# Substitutions in a minibinder against dihydroneopterin triphosphate 2'-epimerase

The target is bacterial dihydroneopterin triphosphate 2'-epimerase.

Target sequence: MNPATAVIRISNLRLRTFIGFNPDERTKQQDVVINVEIHHELRPAALHDDVSGALDYKAISKAIIRHVEQGRFLLLEKLTHDLIGICSRDPAVLQARVTVDKPHALRFADSVSITLEYQAQSARASHEVHHDNHPRPLSQAS

Starting binder sequence: GITDEEAEKMIEKMSDIMAKKFTAPGLTAETYEENFISLSLFQDYFNAKEWDKAEELFKAAKASQ

The predicted pose of the binder on its target:
Amino acid sequence: MNPATAVIRISNLRLRTFIGFNPDERTKQQDVVINVEIHHELRPAALHDDVSGALDYKAISKAIIRHVEQGRFLLLEKLTHDLIGICSRDPAVLQARVTVDKPHALRFADSVSITLEYQAQSARASHEVHHDNHPRPLSQAS
Amino acid sequence: GITDEEAEKMIEKMSDIMAKKFTAPGLTAETYEENFISLSLFQDYFNAKEWDKAEELFKAAKASQ
Repeated sequence: MNPATAVIRISNLRLRTFIGFNPDERTKQQDVVINVEIHHELRPAALHDDVSGALDYKAISKAIIRHVEQGRFLLLEKLTHDLIGICSRDPAVLQARVTVDKPHALRFADSVSITLEYQAQSARASHEVHHDNHPRPLSQAS
Repeated sequence: GITDEEAEKMIEKMSDIMAKKFTAPGLTAETYEENFISLSLFQDYFNAKEWDKAEELFKAAKASQ
């Protein structure tokens, strides 16, 4: 029997933090908009209405909020990298996607964003044949 | 420990150093990754208020200019 799975989404979580290299960015907090999608397995206890089997999305949300509001960041990529780590700590997590938008970071654009994805090793059956030893370039600071 | 003012100056100077490194002409994927790792460690220690470790990374970045 394949394990049951579920998806939790945290949509348009708007927080404030210091983000960027420019002098005014180091002294004024900016809005960031965070979108999270977590694919996770449901433990048998959750299927029998036992809260001990459910993914604790409130704890994940609190950790995200604390990390973003208490931190200072220079690269959007670093912030996004940290958040994917928070979202993927629980071994029940099979896949996670985190997008961080920096609104109004470019003239004439609504936002600049970085998306990172995590996939648990158990979720990648028969997938490994390619080794990409070149990490994808991260966005450059302007 | 250091004062709030000293911490602000450290991250301000670190930001200037790293902005130059990330915008340098001829930046390779290898150099980008090295810069990202250095900055990431600095930000972790700075945000945790581990000032000695943050300062060590700041001094290393400054020396490599």

Nothing here has been measured; every structure and every change in binding is a computed prediction.

## Y32->L + Q43->V

Is predicted binding lower or higher after Y32->L + Q43->V? Lower. In the parent sequence, meaning the best design so far, Q43 on helix 2 lies against target F73, L74 and K78 and hydrogen-bonds to the L74 backbone. Binder Y32 only grazes the target. The variant cannot be placed reliably. Valine's inability to form that hydrogen bond may matter, but the two substitutions are not separated.

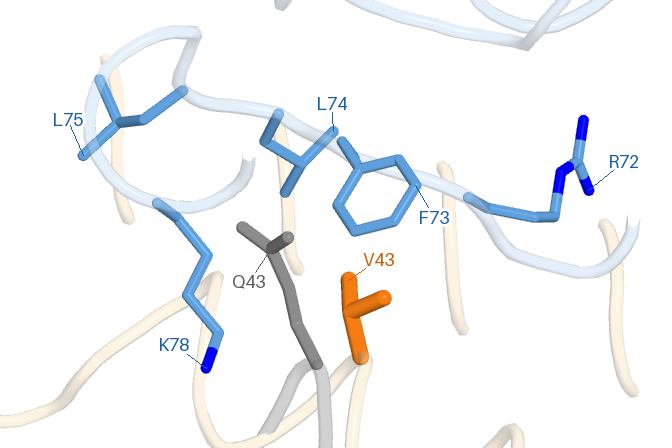
Q43->V, overlaid on the parent structure, with the old side chain gray, the new one orange, and target R72, F73, L74, L75 and K78 blue. Throughout, dashed lines are the polar contacts of just the one model drawn; the text counts only contacts that most of the models share.

## E12->W

What is the predicted effect of E12->W on binding? Neutral. On helix 1, E12 rests against target R26 and forms a salt bridge with it. Tryptophan keeps the packing without the charge, while binder S40 gains a backbone hydrogen bond with target K78, which may compensate. E12 stays.

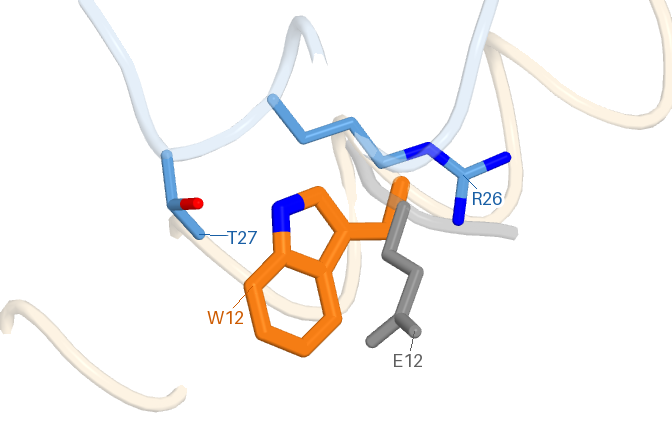
E12->W beside target R26 and T27.

## F22->T

Is the F22->T variant expected to bind worse than the parent sequence? Yes, worse. The ring of F22, on helix 1, meets the hydrophobic target residues F21 and L75. With threonine, no dependable bound arrangement emerges; a small, polar side chain probably cannot cover this patch.

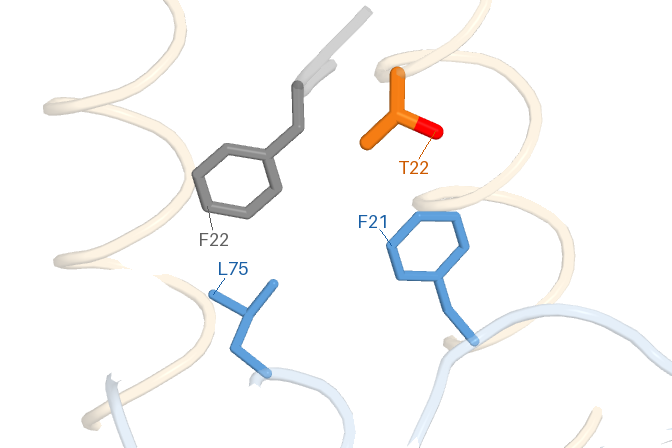
F22->T with target F21 and L75.

## E12->D + S15->A

Would modelled binding be better or worse after E12->D + S15->A? Far better, and this variant becomes the parent sequence. The shorter D12 keeps both the packing and the salt bridge with target R26. A15, a turn further along helix 1, still touches target R26 and L74 but gives up serine's hydrogen bonds to R26 and the target F21 backbone. Alanine favors helices and may suit the nearby leucine, though neither substitution can be credited alone.

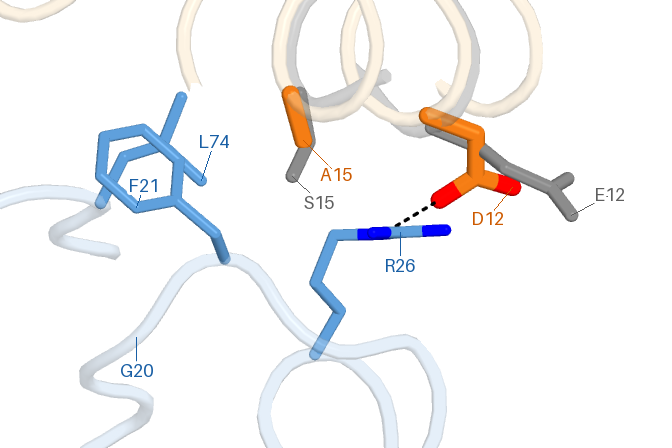
E12->D + S15->A with target G20, F21, R26 and L74.

## D16->W

Does D16->W improve or worsen predicted binding? Neither; it looks neutral. D16 on helix 1 pairs with the charge of target R26, whereas tryptophan finds no lasting partner. That salt bridge seems dispensable, perhaps because binder D12 also engages the arginine. D16 is retained.

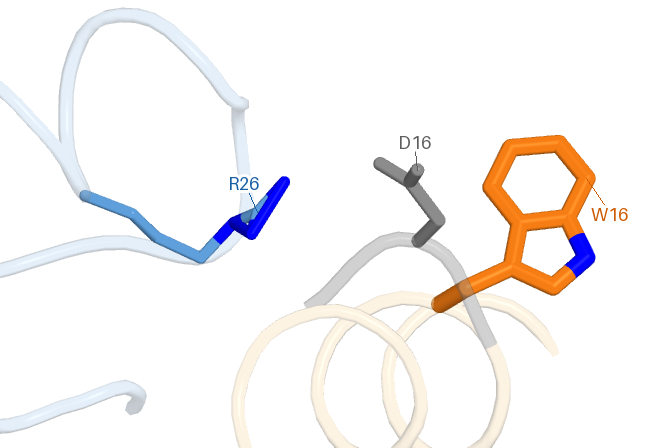
D16->W near target R26.

## L39->M

Is computed binding lower or higher after L39->M? Much lower. L39 on helix 2 nestles against target F21, L74 and L75. Methionine touches the same residues, so the contacts do not explain the drop. Possibly branched leucine fits this surface better than a longer, more flexible chain.

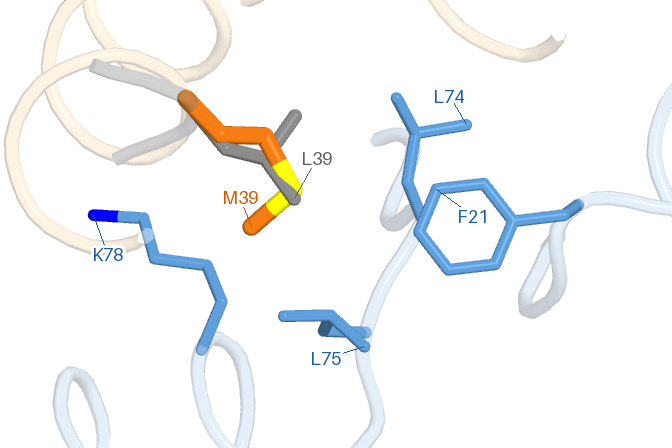
L39->M among target F21, L74, L75 and K78.

## F36->D + D44->E

What effect is F36->D + D44->E expected to have on binding? A strongly negative one. On helix 2, F36 lies across target L75, E77, K78 and H81, while D44 forms a salt bridge with target K78 close to the like-charged D82. The variant's position on the target is uncertain. Trading a ring for a negative charge beside target E77 is a plausible cause, although D44->E may contribute.

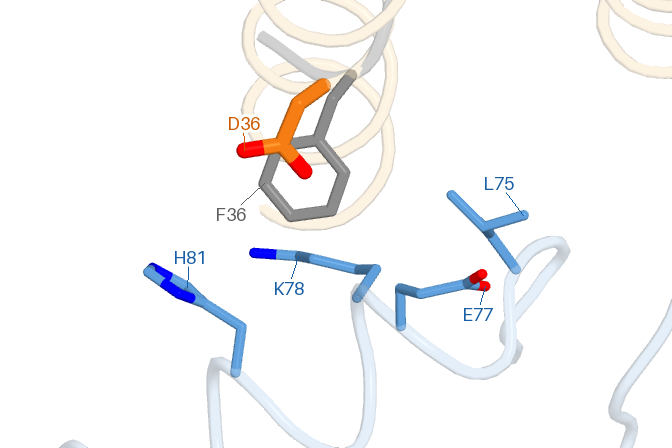
F36->D, overlaid on the parent structure, with target L75, E77, K78 and H81.

## F36->I

Is the F36->I variant predicted to bind worse than the parent sequence? Yes, far worse. Isoleucine only brushes target L75 and loses the ring's contacts with E77, K78 and H81. Being hydrophobic is apparently insufficient here without phenylalanine's reach and flat face.

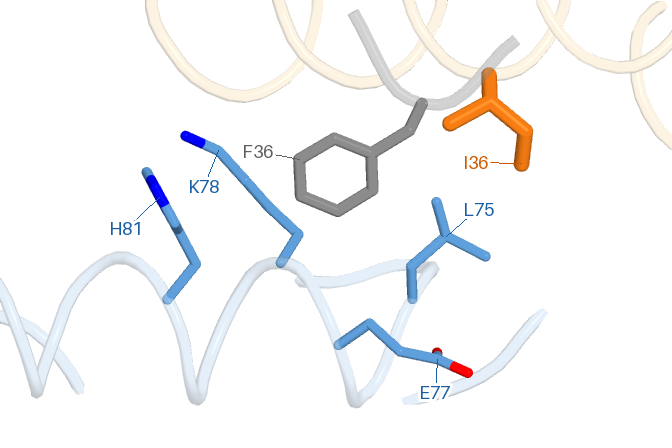
F36->I facing target L75, E77, K78 and H81.

## A19->K

Should we expect better or worse binding after A19->K? Better, so K19 joins the parent sequence. Alanine at this helix 1 position touches only target F21. Lysine preserves that contact and adds a hydrogen bond to target N22. The gain probably reflects its build: a hydrocarbon stem that can lie along a ring, ending in an amine that can reach a polar partner.

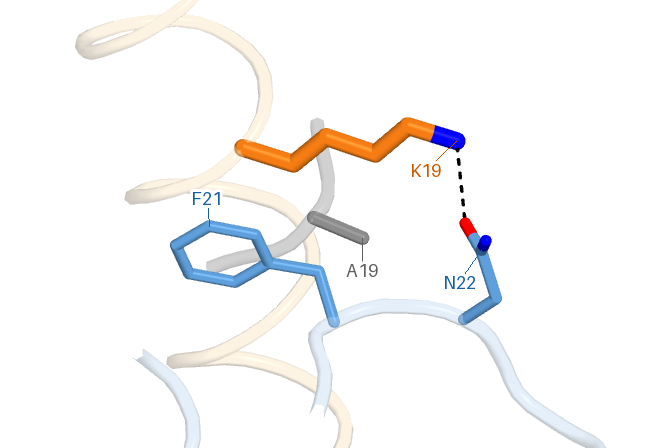
A19->K beside target F21 and N22.

## I11->Y

Does I11->Y improve or worsen modelled binding? It improves it, and Y11 is carried forward. I11 on helix 1 contacts target R72 and L74, and tyrosine extends that footprint to R26. Elsewhere, binder F46 gains contact with target R72, while binder L39 loses touch with target F21. Aromatic rings sit well against arginine's flat charged group, which may explain the benefit.

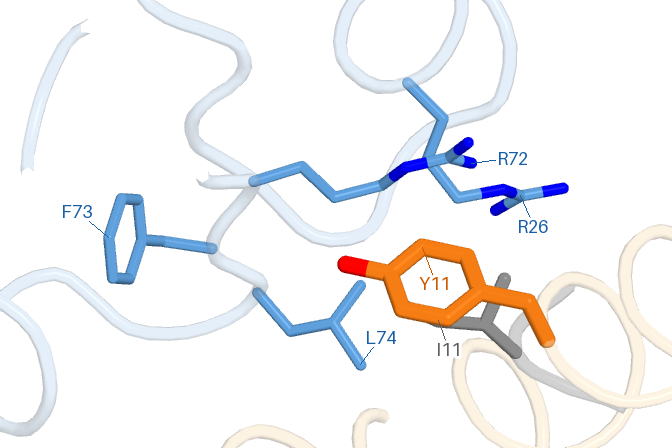
I11->Y with target R26, R72, F73 and L74.

## D12->V

Is predicted binding lower or higher after D12->V? Neither; it is essentially the same, and D12 stays. Valine still leans on target R26 but cannot form the salt bridge. As with tryptophan earlier, packing against the arginine appears to be enough without an opposite charge.

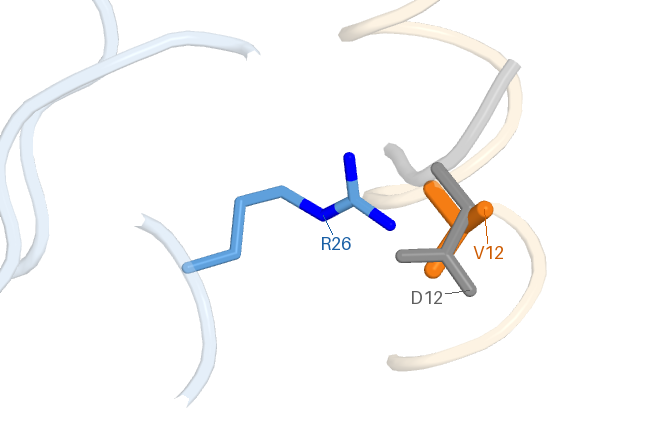
D12->V next to target R26.

## S40->E

What is the computed effect of S40->E on binding? Neutral. S40 on helix 2 touches target K78 and hydrogen-bonds to it. Glutamate stays against K78 but bonds to target H81 instead, bringing its negative charge near target D82. Gains and costs may cancel, and the parent sequence keeps serine.

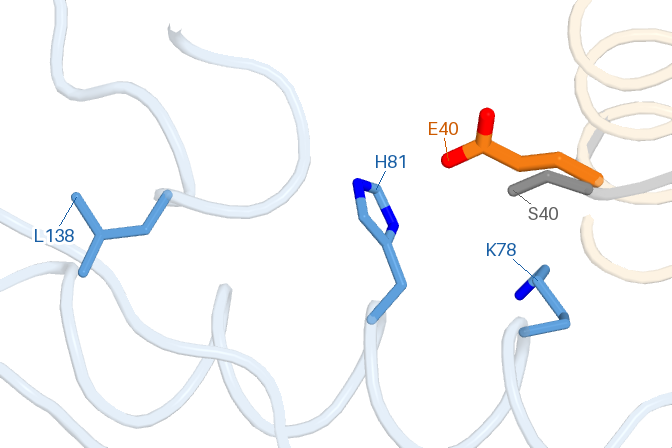
S40->E with target K78, H81 and L138.

## F36->N

Is the F36->N variant expected to bind worse than the parent sequence? Yes, worse. Asparagine makes only glancing contact with target L75 and none with E77, K78 or H81. Binder D16 regains its salt bridge with target R26, and binder L39 its contact with target F21, but these apparently cannot make up for the ring.

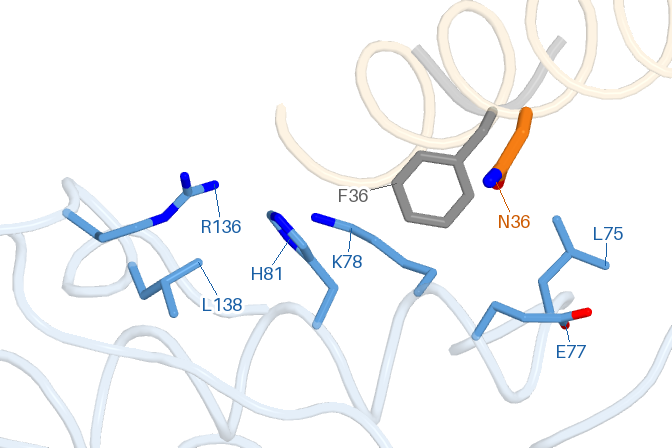
F36->N with target L75, E77, K78, H81, R136 and L138.

## E34->R + Q43->M

Would predicted binding be better or worse after E34->R + Q43->M? Neither; it should be similar, and the pair is not kept. Position 34 on helix 2 has no persistent target contact with either side chain. M43 remains against target F73 and L74 but loses glutamine's contact with K78 and its hydrogen bonds to the R72 and L74 backbone. A long nonpolar chain may compensate where the earlier, shorter valine might not, though neither is tested alone.

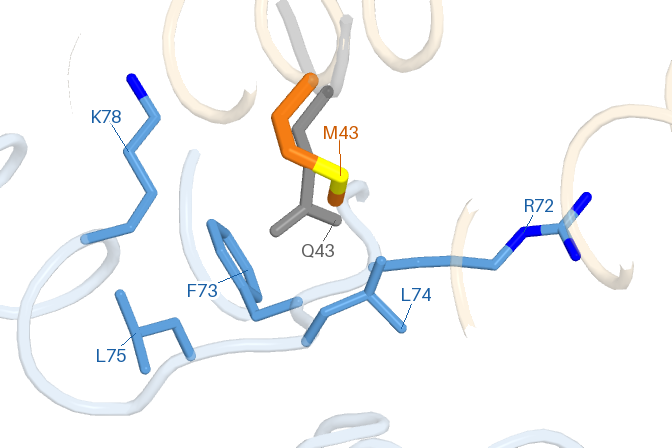
Q43->M with target R72, F73, L74, L75 and K78.

## E33->L

Does E33->L improve or worsen computed binding? Neither; it looks neutral. E33 on helix 2 forms a salt bridge with target R136, and leucine makes no stable contact in its place. The bridge may be worth little because water competes for both charges. E33 remains.

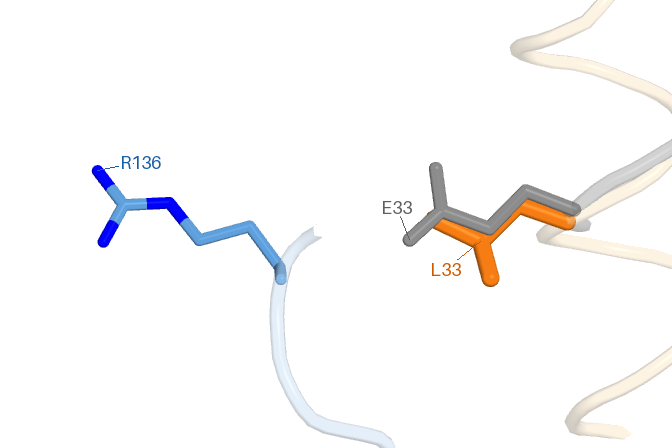
E33->L near target R136.

## I37->A

Is modelled binding lower or higher after I37->A? It is essentially unchanged, and I37 stays. Neither side chain engages the target consistently from this spot on helix 2, so trimming it presumably removes nothing the interface uses.

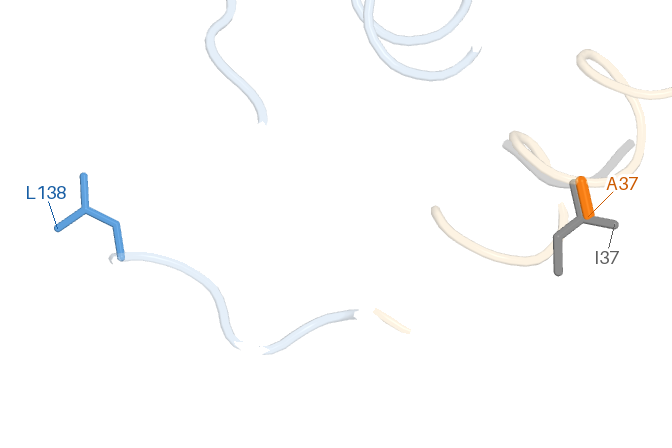
I37->A with target L138.

## I37->Y + L39->D

What is the predicted effect of I37->Y + L39->D on binding? Strongly negative. In the parent sequence, I37 has no regular target partner, while L39 sits against target L74 and L75. The variant yields no trustworthy complex. Burying aspartate's charge against leucines is likely to be costly, though a penalty from the bulky tyrosine cannot be excluded.

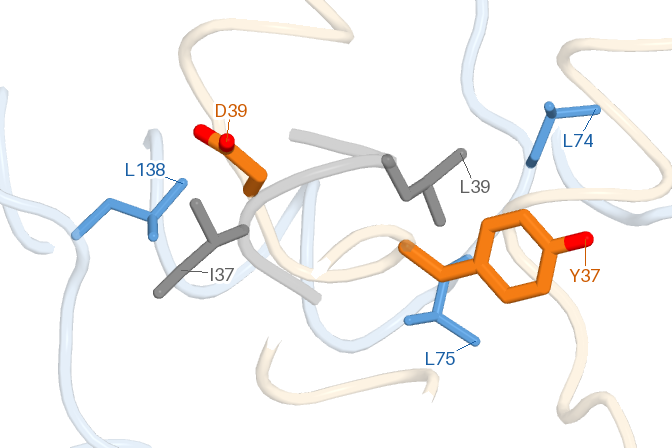
I37->Y + L39->D, overlaid on the parent structure, with target L74, L75 and L138.

## E33->S

Is the E33->S variant predicted to bind worse than the parent sequence? No, they are comparable, so E33 is kept. Serine, like leucine, gives up the salt bridge with target R136 and finds no replacement, again suggesting that this pairing contributes little.

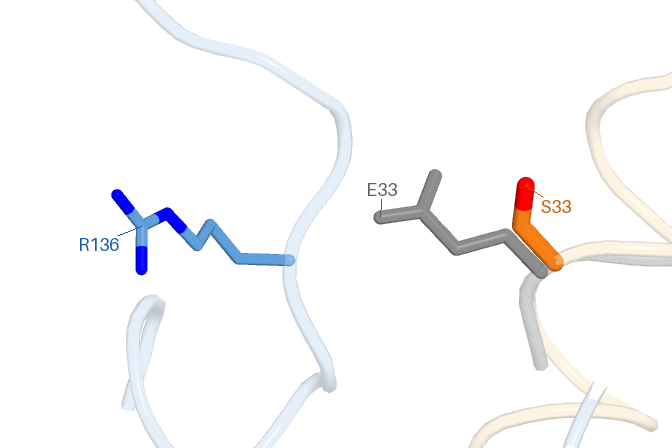
E33->S near target R136.

## The resulting design

The best design carries I11->Y + E12->D + S15->A + A19->K, all on helix 1. Its interface is modelled with confidence, and it is predicted to bind far better than the starting binder.

Final binder sequence: GITDEEAEKMYDKMADIMKKKFTAPGLTAETYEENFISLSLFQDYFNAKEWDKAEELFKAAKASQ

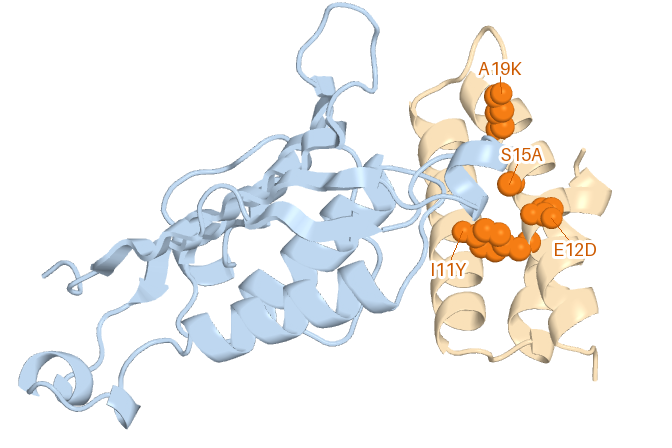
The whole final complex, with the target pale blue, the binder pale orange and the side chains that differ from the start as orange spheres.

## What this target wants from a binder

The predictions favor well-fitted hydrophobic cover for target F21, L74 and L75, supplied by binder F22, F36 and L39. Shape seems to count, since even isoleucine at 36 or methionine at 39 carries a large predicted cost.

On helix 1, they favor tyrosine at 11, reaching target R26, R72 and L74, and lysine at 19, reaching target F21 and N22. Aspartate at 12 and alanine at 15 are favored as a pair, although position 12 also accepts uncharged side chains that touch target R26. On helix 2, position 43 appears to suit a long side chain, glutamine or methionine, against target F73 and L74.

Binder positions 16, 33, 37 and 40 tolerate the single substitutions tried, and the salt bridges from 12, 16 and 33 each look optional. The predictions argue against replacing the rings at 22 and 36 with smaller or polar side chains and, less certainly, against placing a negative charge at 36 or 39.